Side-chain changes in a nanobody against a winged helix-turn-helix protein

The target was a winged helix-turn-helix domain-containing protein from Streptosporangiaceae: MREPWPFEKVAAAVIEGIDRGGYEPDEVLPSETEMMEEYGVAKKTVRAAVALLREQGWVCTVPTIGTFVASRDKWPTAS

The starting nanobody, numbered sequentially along its chain: QVQLVESGGGSVQAGGSLRLSCAASGSTISSYDMAWFRQAPGKGREGVAVILASIRYADAVKGRFTISQDNAKNTLYLQMNSLKPEDTAMYYCAAIPKGLGFGRIPKEGLVDYWGQGTQVTVSS

The predicted pose of the binder on its target:
Amino acid sequence: MREPWPFEKVAAAVIEGIDRGGYEPDEVLPSETEMMEEYGVAKKTVRAAVALLREQGWVCTVPTIGTFVASRDKWPTAS
Amino acid sequence: QVQLVESGGGSVQAGGSLRLSCAASGSTISSYDMAWFRQAPGKGREGVAVILASIRYADAVKGRFTISQDNAKNTLYLQMNSLKPEDTAMYYCAAIPKGLGFGRIPKEGLVDYWGQGTQVTVSS
């Protein structure tokens, strides 16, 4: 049995993947459906996670294109 | 701490088949997203197949390779069919923390534990 992840944990996993170099600037995130499947979470949970990532500067959303990893200079850990 | 030990590598002629195994100890593989990577001479280590909520394959191996795991035996497998010379590489078993590989073939930076590798050589 696996507990459903809260949106904060989903966001933390994405951030860790970015920090480890698993995802580069301008790389497109998986679709909402793909994230729902991978984490076993509802659509609103995925949307909340992506909203948090966007608010913090990790990702950008371009209408009709998708959500992608932001430039390094926008990341909250940039100095 | 997880230890991963690959086996099953070897030399085969093009068109042949090999089955790689990865025996894990120190933790259960069901606690990770398990993957196979490979590294050809002079190249970086690249993801080949991964078991997430769904199974993903690199385009170069789709339809020819099959990843599977047996949680009871704590073992990961890679069945490689229709092998080509370009499949020649050192093959590595990899354990990735759950949730980091979402929906795609992982890059090596996501891996917590690597095996030692097993050589696969495919001659024409």

All structures and binding effects described here were inferred by computation rather than observed in experiments.

The first mutant carried G101Y in the binder's CDR3, where glycine had only grazed target Y23. Predicted affinity was essentially unchanged, and the starting design remained the baseline. The tyrosine packed on target G22 and Y23, but contacts with V14 and E38 were lost elsewhere, perhaps cancelling the gain.

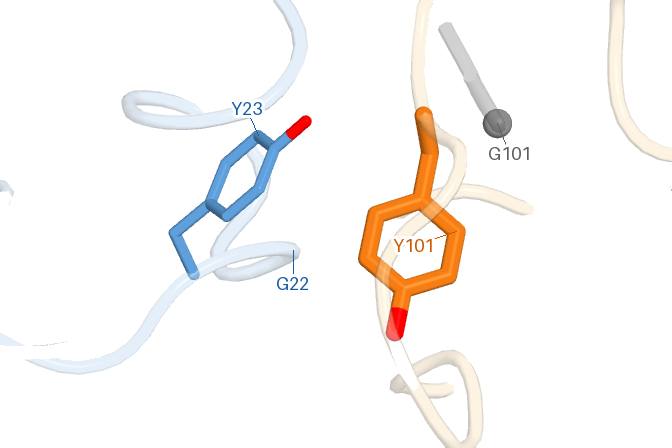
G101Y beside target G22 and Y23, with the old side chain in gray, the new one in orange and target residues in blue. Dashes in these pictures mark polar contacts in a single prediction; only those that persist from model to model count as bonds in the text.

G109D replaced another CDR3 glycine, this one in faint contact with target R20. The mutant ranked level with the baseline and was set aside. Aspartate rested on target G21 but formed no salt bridge with R20, despite their opposite charges.

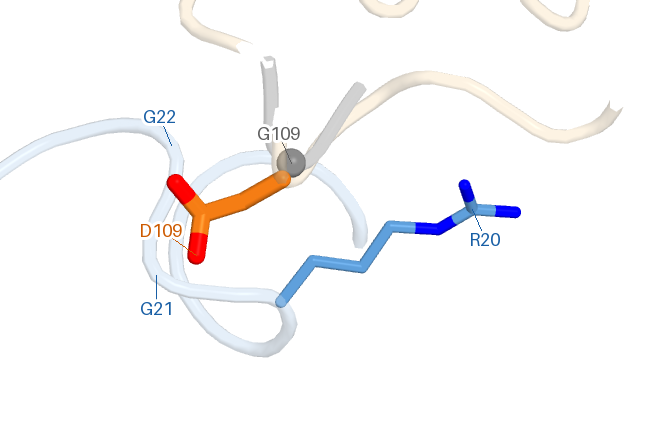
G109D with target R20, G21 and G22.

R104H changed a CDR3 arginine that packed on target Y23 and P30, formed a salt bridge with E27 and hydrogen-bonded to the V28 backbone. It was expected neither to help nor to hurt, and was not kept. Histidine merely brushed E27, suggesting that the arginine's contacts were dispensable in this design.

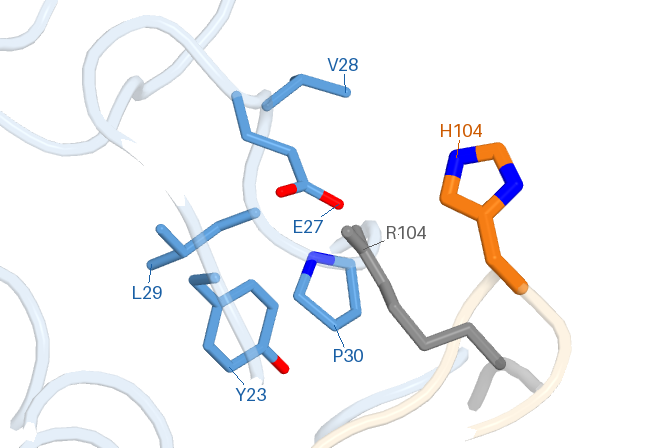
R104H with target Y23, E27, V28 and P30.

S54R/L100W altered a CDR2 serine that skimmed target E38 and a CDR3 leucine that packed on target A13, E16 and R20. Predicted affinity held steady, so the baseline stayed. The arginine paired with target E37 and tryptophan retained the leucine's packing. However, binder L110 and D112 lost their hold on target R20, which may have offset the new salt bridge.

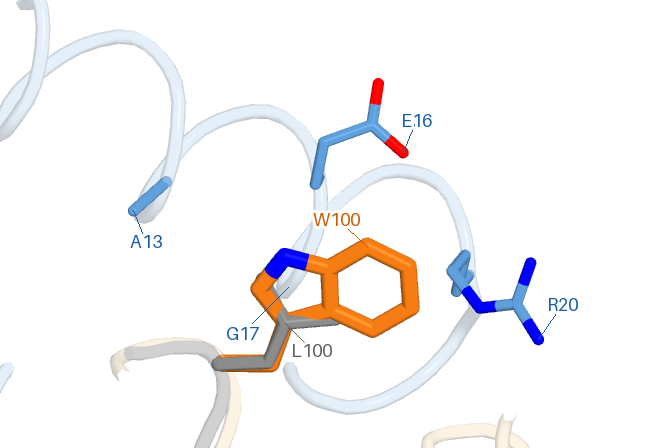
L100W with target A13, E16, G17 and R20.

F102M changed the CDR3 phenylalanine that lay against target V14, Y23, P30 and Y39. This mutant was expected to be a stronger binder and became the baseline. Methionine traded Y39 for L29 and kept the other contacts, while binder L100 gained packing on target G17 and R104 lost its salt bridge to target E27. A flexible chain may fit this largely hydrophobic patch better than a rigid ring.

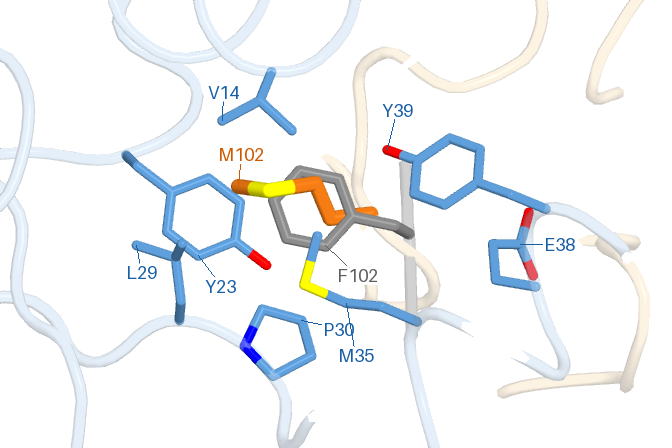
F102M with target V14, Y23, L29, P30 and Y39.

Next door in CDR3, G103R replaced a glycine that lightly touched target E38. The mutant ranked far worse and was dropped. It could not be placed reliably on the target. Although acidic residues lay nearby, the loop may have needed glycine's small size or backbone freedom.

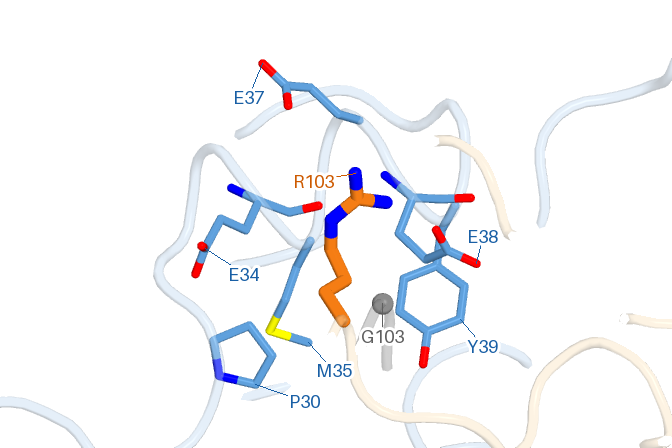
G103R laid onto the baseline pose, near target E34, E37 and E38.

S54L returned to the CDR2 serine, which now had no lasting target contact. Predicted affinity scarcely moved, and serine was retained. Leucine only brushed target E37 and E38, whose charged groups probably offered little to a hydrocarbon side chain.

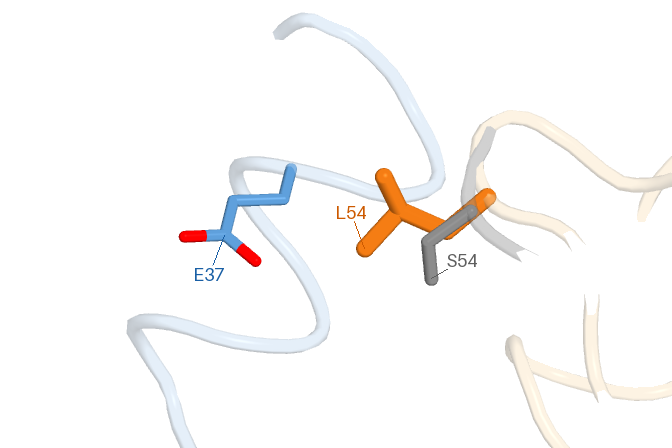
S54L beside target E37.

P97S replaced a CDR3 proline in marginal contact with target R20. The change was expected to hurt and was rejected. Serine made no stable contact, and binder L100 lost its packing on target G17. Proline restricts the backbone, so its role may have been to hold the loop in shape.

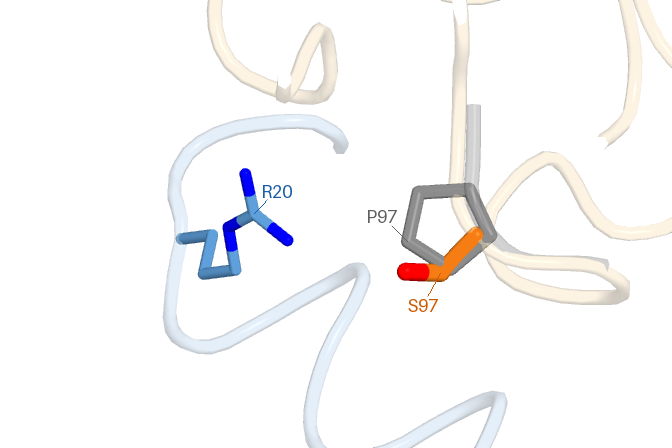
P97S near target R20.

S54R/L100Q changed the same free CDR2 serine together with the CDR3 leucine, then packed on target E16, G17 and R20. Predicted affinity increased, and both changes entered the baseline. The arginine formed a salt bridge with target E37, glutamine packed on A13 and E16 and hydrogen-bonded to R20, and binder M102 reached target I18. Polar groups plausibly suited these charged helical surfaces, but neither change was tested alone, so the credit could not be divided.

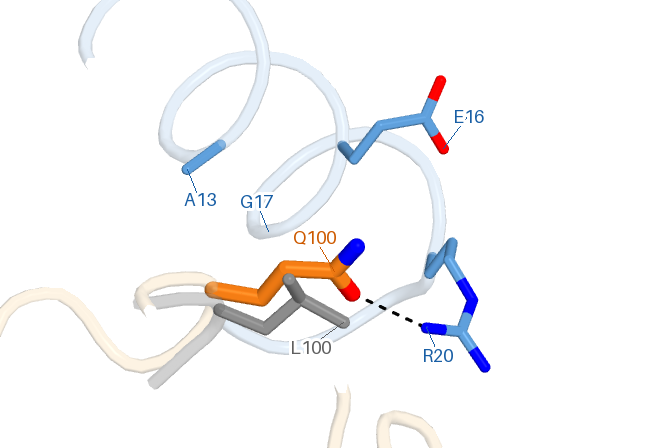
L100Q with target A13, E16, G17 and R20.

L110M changed a CDR3 leucine that packed on target G17, R20 and G22 and made a backbone hydrogen bond to R20. Predicted affinity decreased sharply, so leucine stayed. Methionine kept only the G22 contact, the hydrogen bond passed to binder V111, and M102 lost target I18. Leucine's branched shape seemed to matter beyond its hydrophobicity.

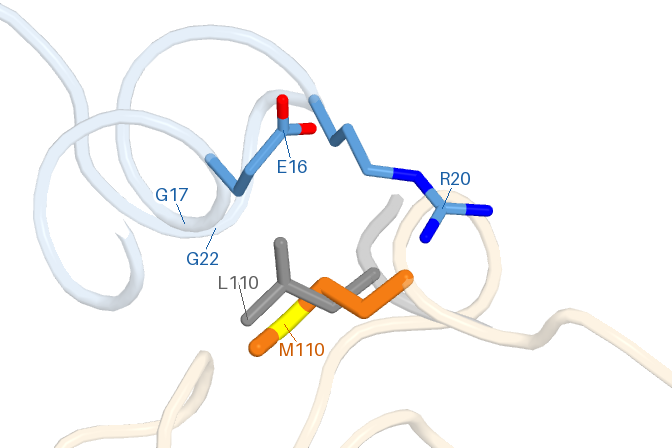
L110M with target G17, R20 and G22.

R54K replaced the CDR2 arginine that packed on target E37 and formed a salt bridge with it. The mutant ranked about the same and was not adopted. Lysine preserved both interactions, suggesting that either long, positive side chain could serve.

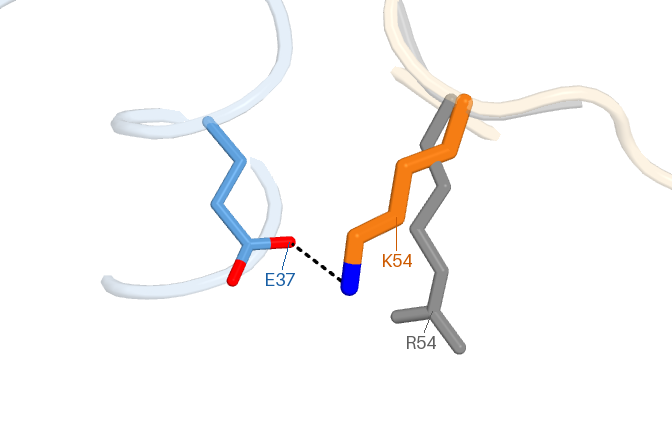
R54K beside target E37.

D33E/G99T changed a CDR1 aspartate close to the like-charged target E38 and a CDR3 glycine whose backbone hydrogen-bonded to target Y39. The pair was expected to hurt greatly and was discarded. No dependable binding arrangement emerged. Glutamate might have increased repulsion, or threonine might have crowded the backbone contact, but the two effects were not separated.

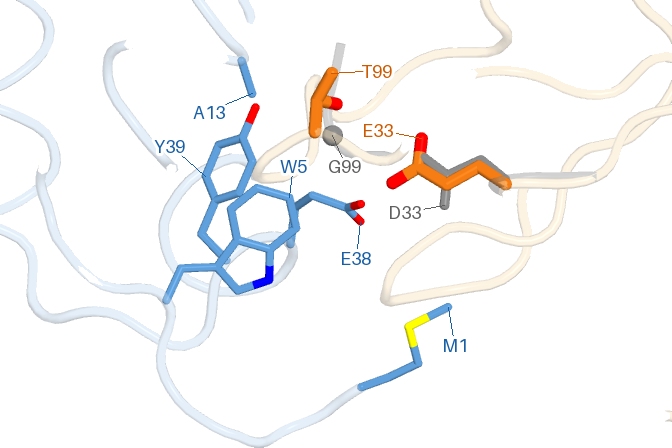
D33E/G99T laid onto the baseline pose, with target M1, W5, E38 and Y39.

R104K revisited the CDR3 arginine, which in this baseline packed on target P30 and paired with E34. The mutant was expected to be a much weaker binder and was rejected. Lysine turned toward target G22, Y23 and E27, while binder R54, K98 and G101 lost contacts. Because histidine had been tolerated earlier, arginine may have become important only as the interface shifted; the contacts alone did not settle this.

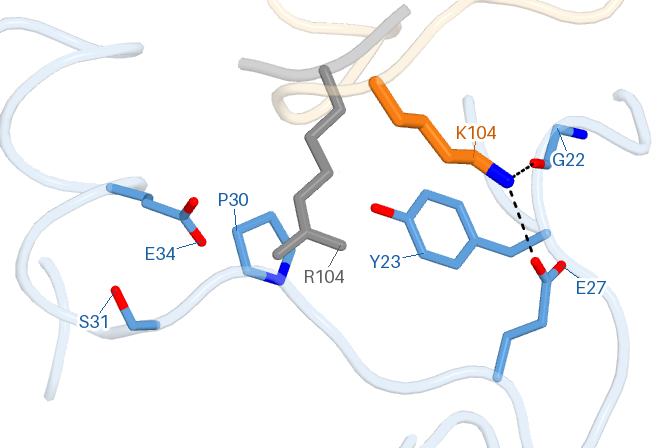
R104K with target G22, Y23, E27, P30 and E34.

K107Q removed the charge from a CDR3 lysine that packed on target G22 and formed a salt bridge with E27. Predicted affinity fell steeply, and lysine was kept. The modelled placement of the binder became uncertain, suggesting that this charge pair helped anchor it to the acidic target loop.

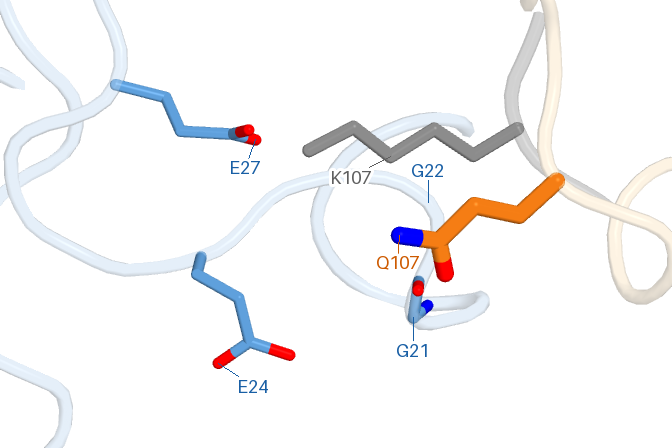
K107Q with target G22, E24 and E27.

L110N put a polar amide in place of the CDR3 leucine lying on target G17, R20 and G22. It ranked far worse and was dropped. Asparagine only grazed those residues, and binder M102 lost its packing on target I18 and L29. The smaller, polar side chain probably filled the site poorly, loosening nearby contacts.

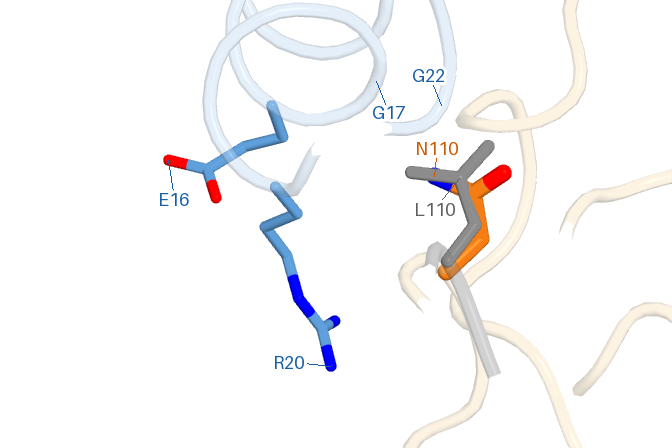
L110N with target G17, R20 and G22.

L110Y placed an aromatic ring at that same leucine's site on target G17, R20 and G22. This change was expected to hurt severely and was not retained. No convincing complex was predicted. Taken with methionine and asparagine, the result suggested a close fit to leucine's size and shape.

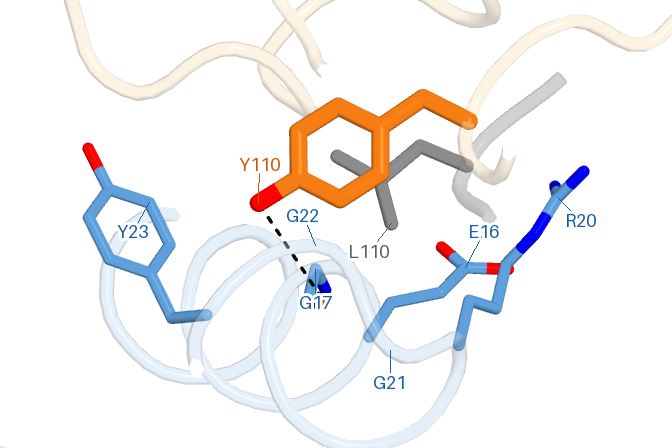
L110Y with target G17, R20, G22 and Y23.

G109I replaced the adjacent CDR3 glycine, still only just touching target R20. The mutant ranked better and became the baseline. Isoleucine packed on both R20 and G21, whereas aspartate had earlier reached only G21. Nonpolar contact with the arginine's long hydrocarbon stem may explain the difference.

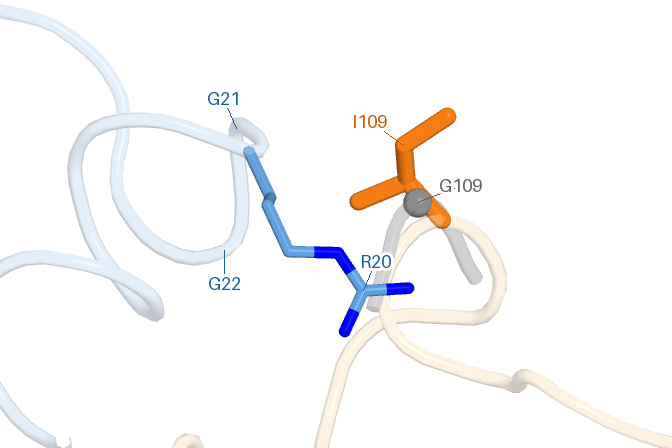
G109I with target R20, G21 and G22.

L52Y changed a CDR2 leucine that packed on target E38. Predicted affinity decreased markedly, and the baseline stood. Tyrosine still packed on E38, but CDR3 contacts rearranged: some were gained, while binder M102 lost target I18 and L110 lost its backbone bond to target R20. The larger ring may have shifted the binder, though its own contact did not explain the decline.

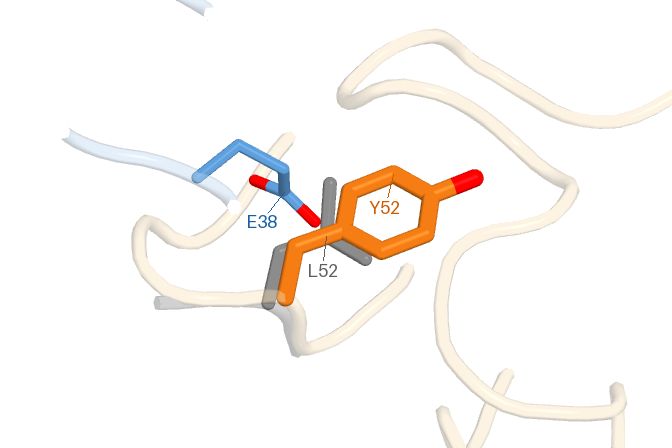
L52Y beside target E38.

The best design carried S54R/L100Q/F102M/G109I. It ranked far better than the start and had a confidently predicted interface.

Its sequence was: QVQLVESGGGSVQAGGSLRLSCAASGSTISSYDMAWFRQAPGKGREGVAVILARIRYADAVKGRFTISQDNAKNTLYLQMNSLKPEDTAMYYCAAIPKGQGMGRIPKEILVDYWGQGTQVTVSS

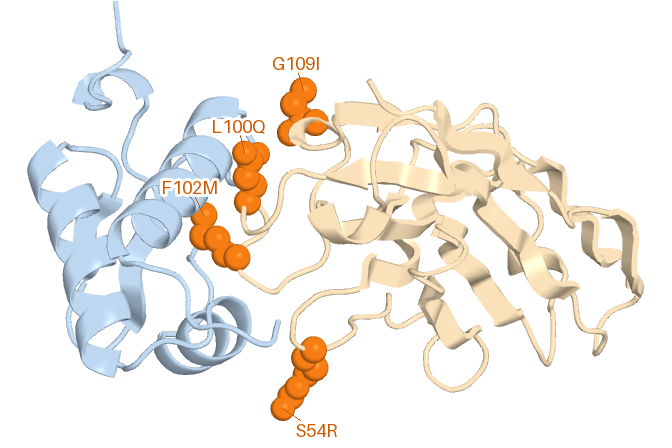
The final complex, with the target in pale blue, the binder in pale orange and the changed side chains as orange spheres.

Overall, the predictions favored an interface carried mainly by CDR3, with nonpolar packing surrounded by charge pairs. They preferred flexible methionine at binder position 102 against target V14, I18, Y23, L29 and P30, and branched hydrocarbons around target R20 to G22: isoleucine at 109 and, most strictly, leucine at 110. Positive binder residues met the target's glutamates, with arginine or lysine at 54 for E37, arginine at 104 for E34 and lysine at 107 for E27. Target R20 also engaged binder D112 and Q100, the latter favored only in combination with R54.

The predictions argued against replacing binder L110, neutralizing K107, putting lysine at 104, giving up the proline at 97, introducing bulky side chains at 52 or 103, or combining D33E with G99T. Even changes that preserved charge or hydrophobicity were disfavored in several places, apparently because shape mattered as well.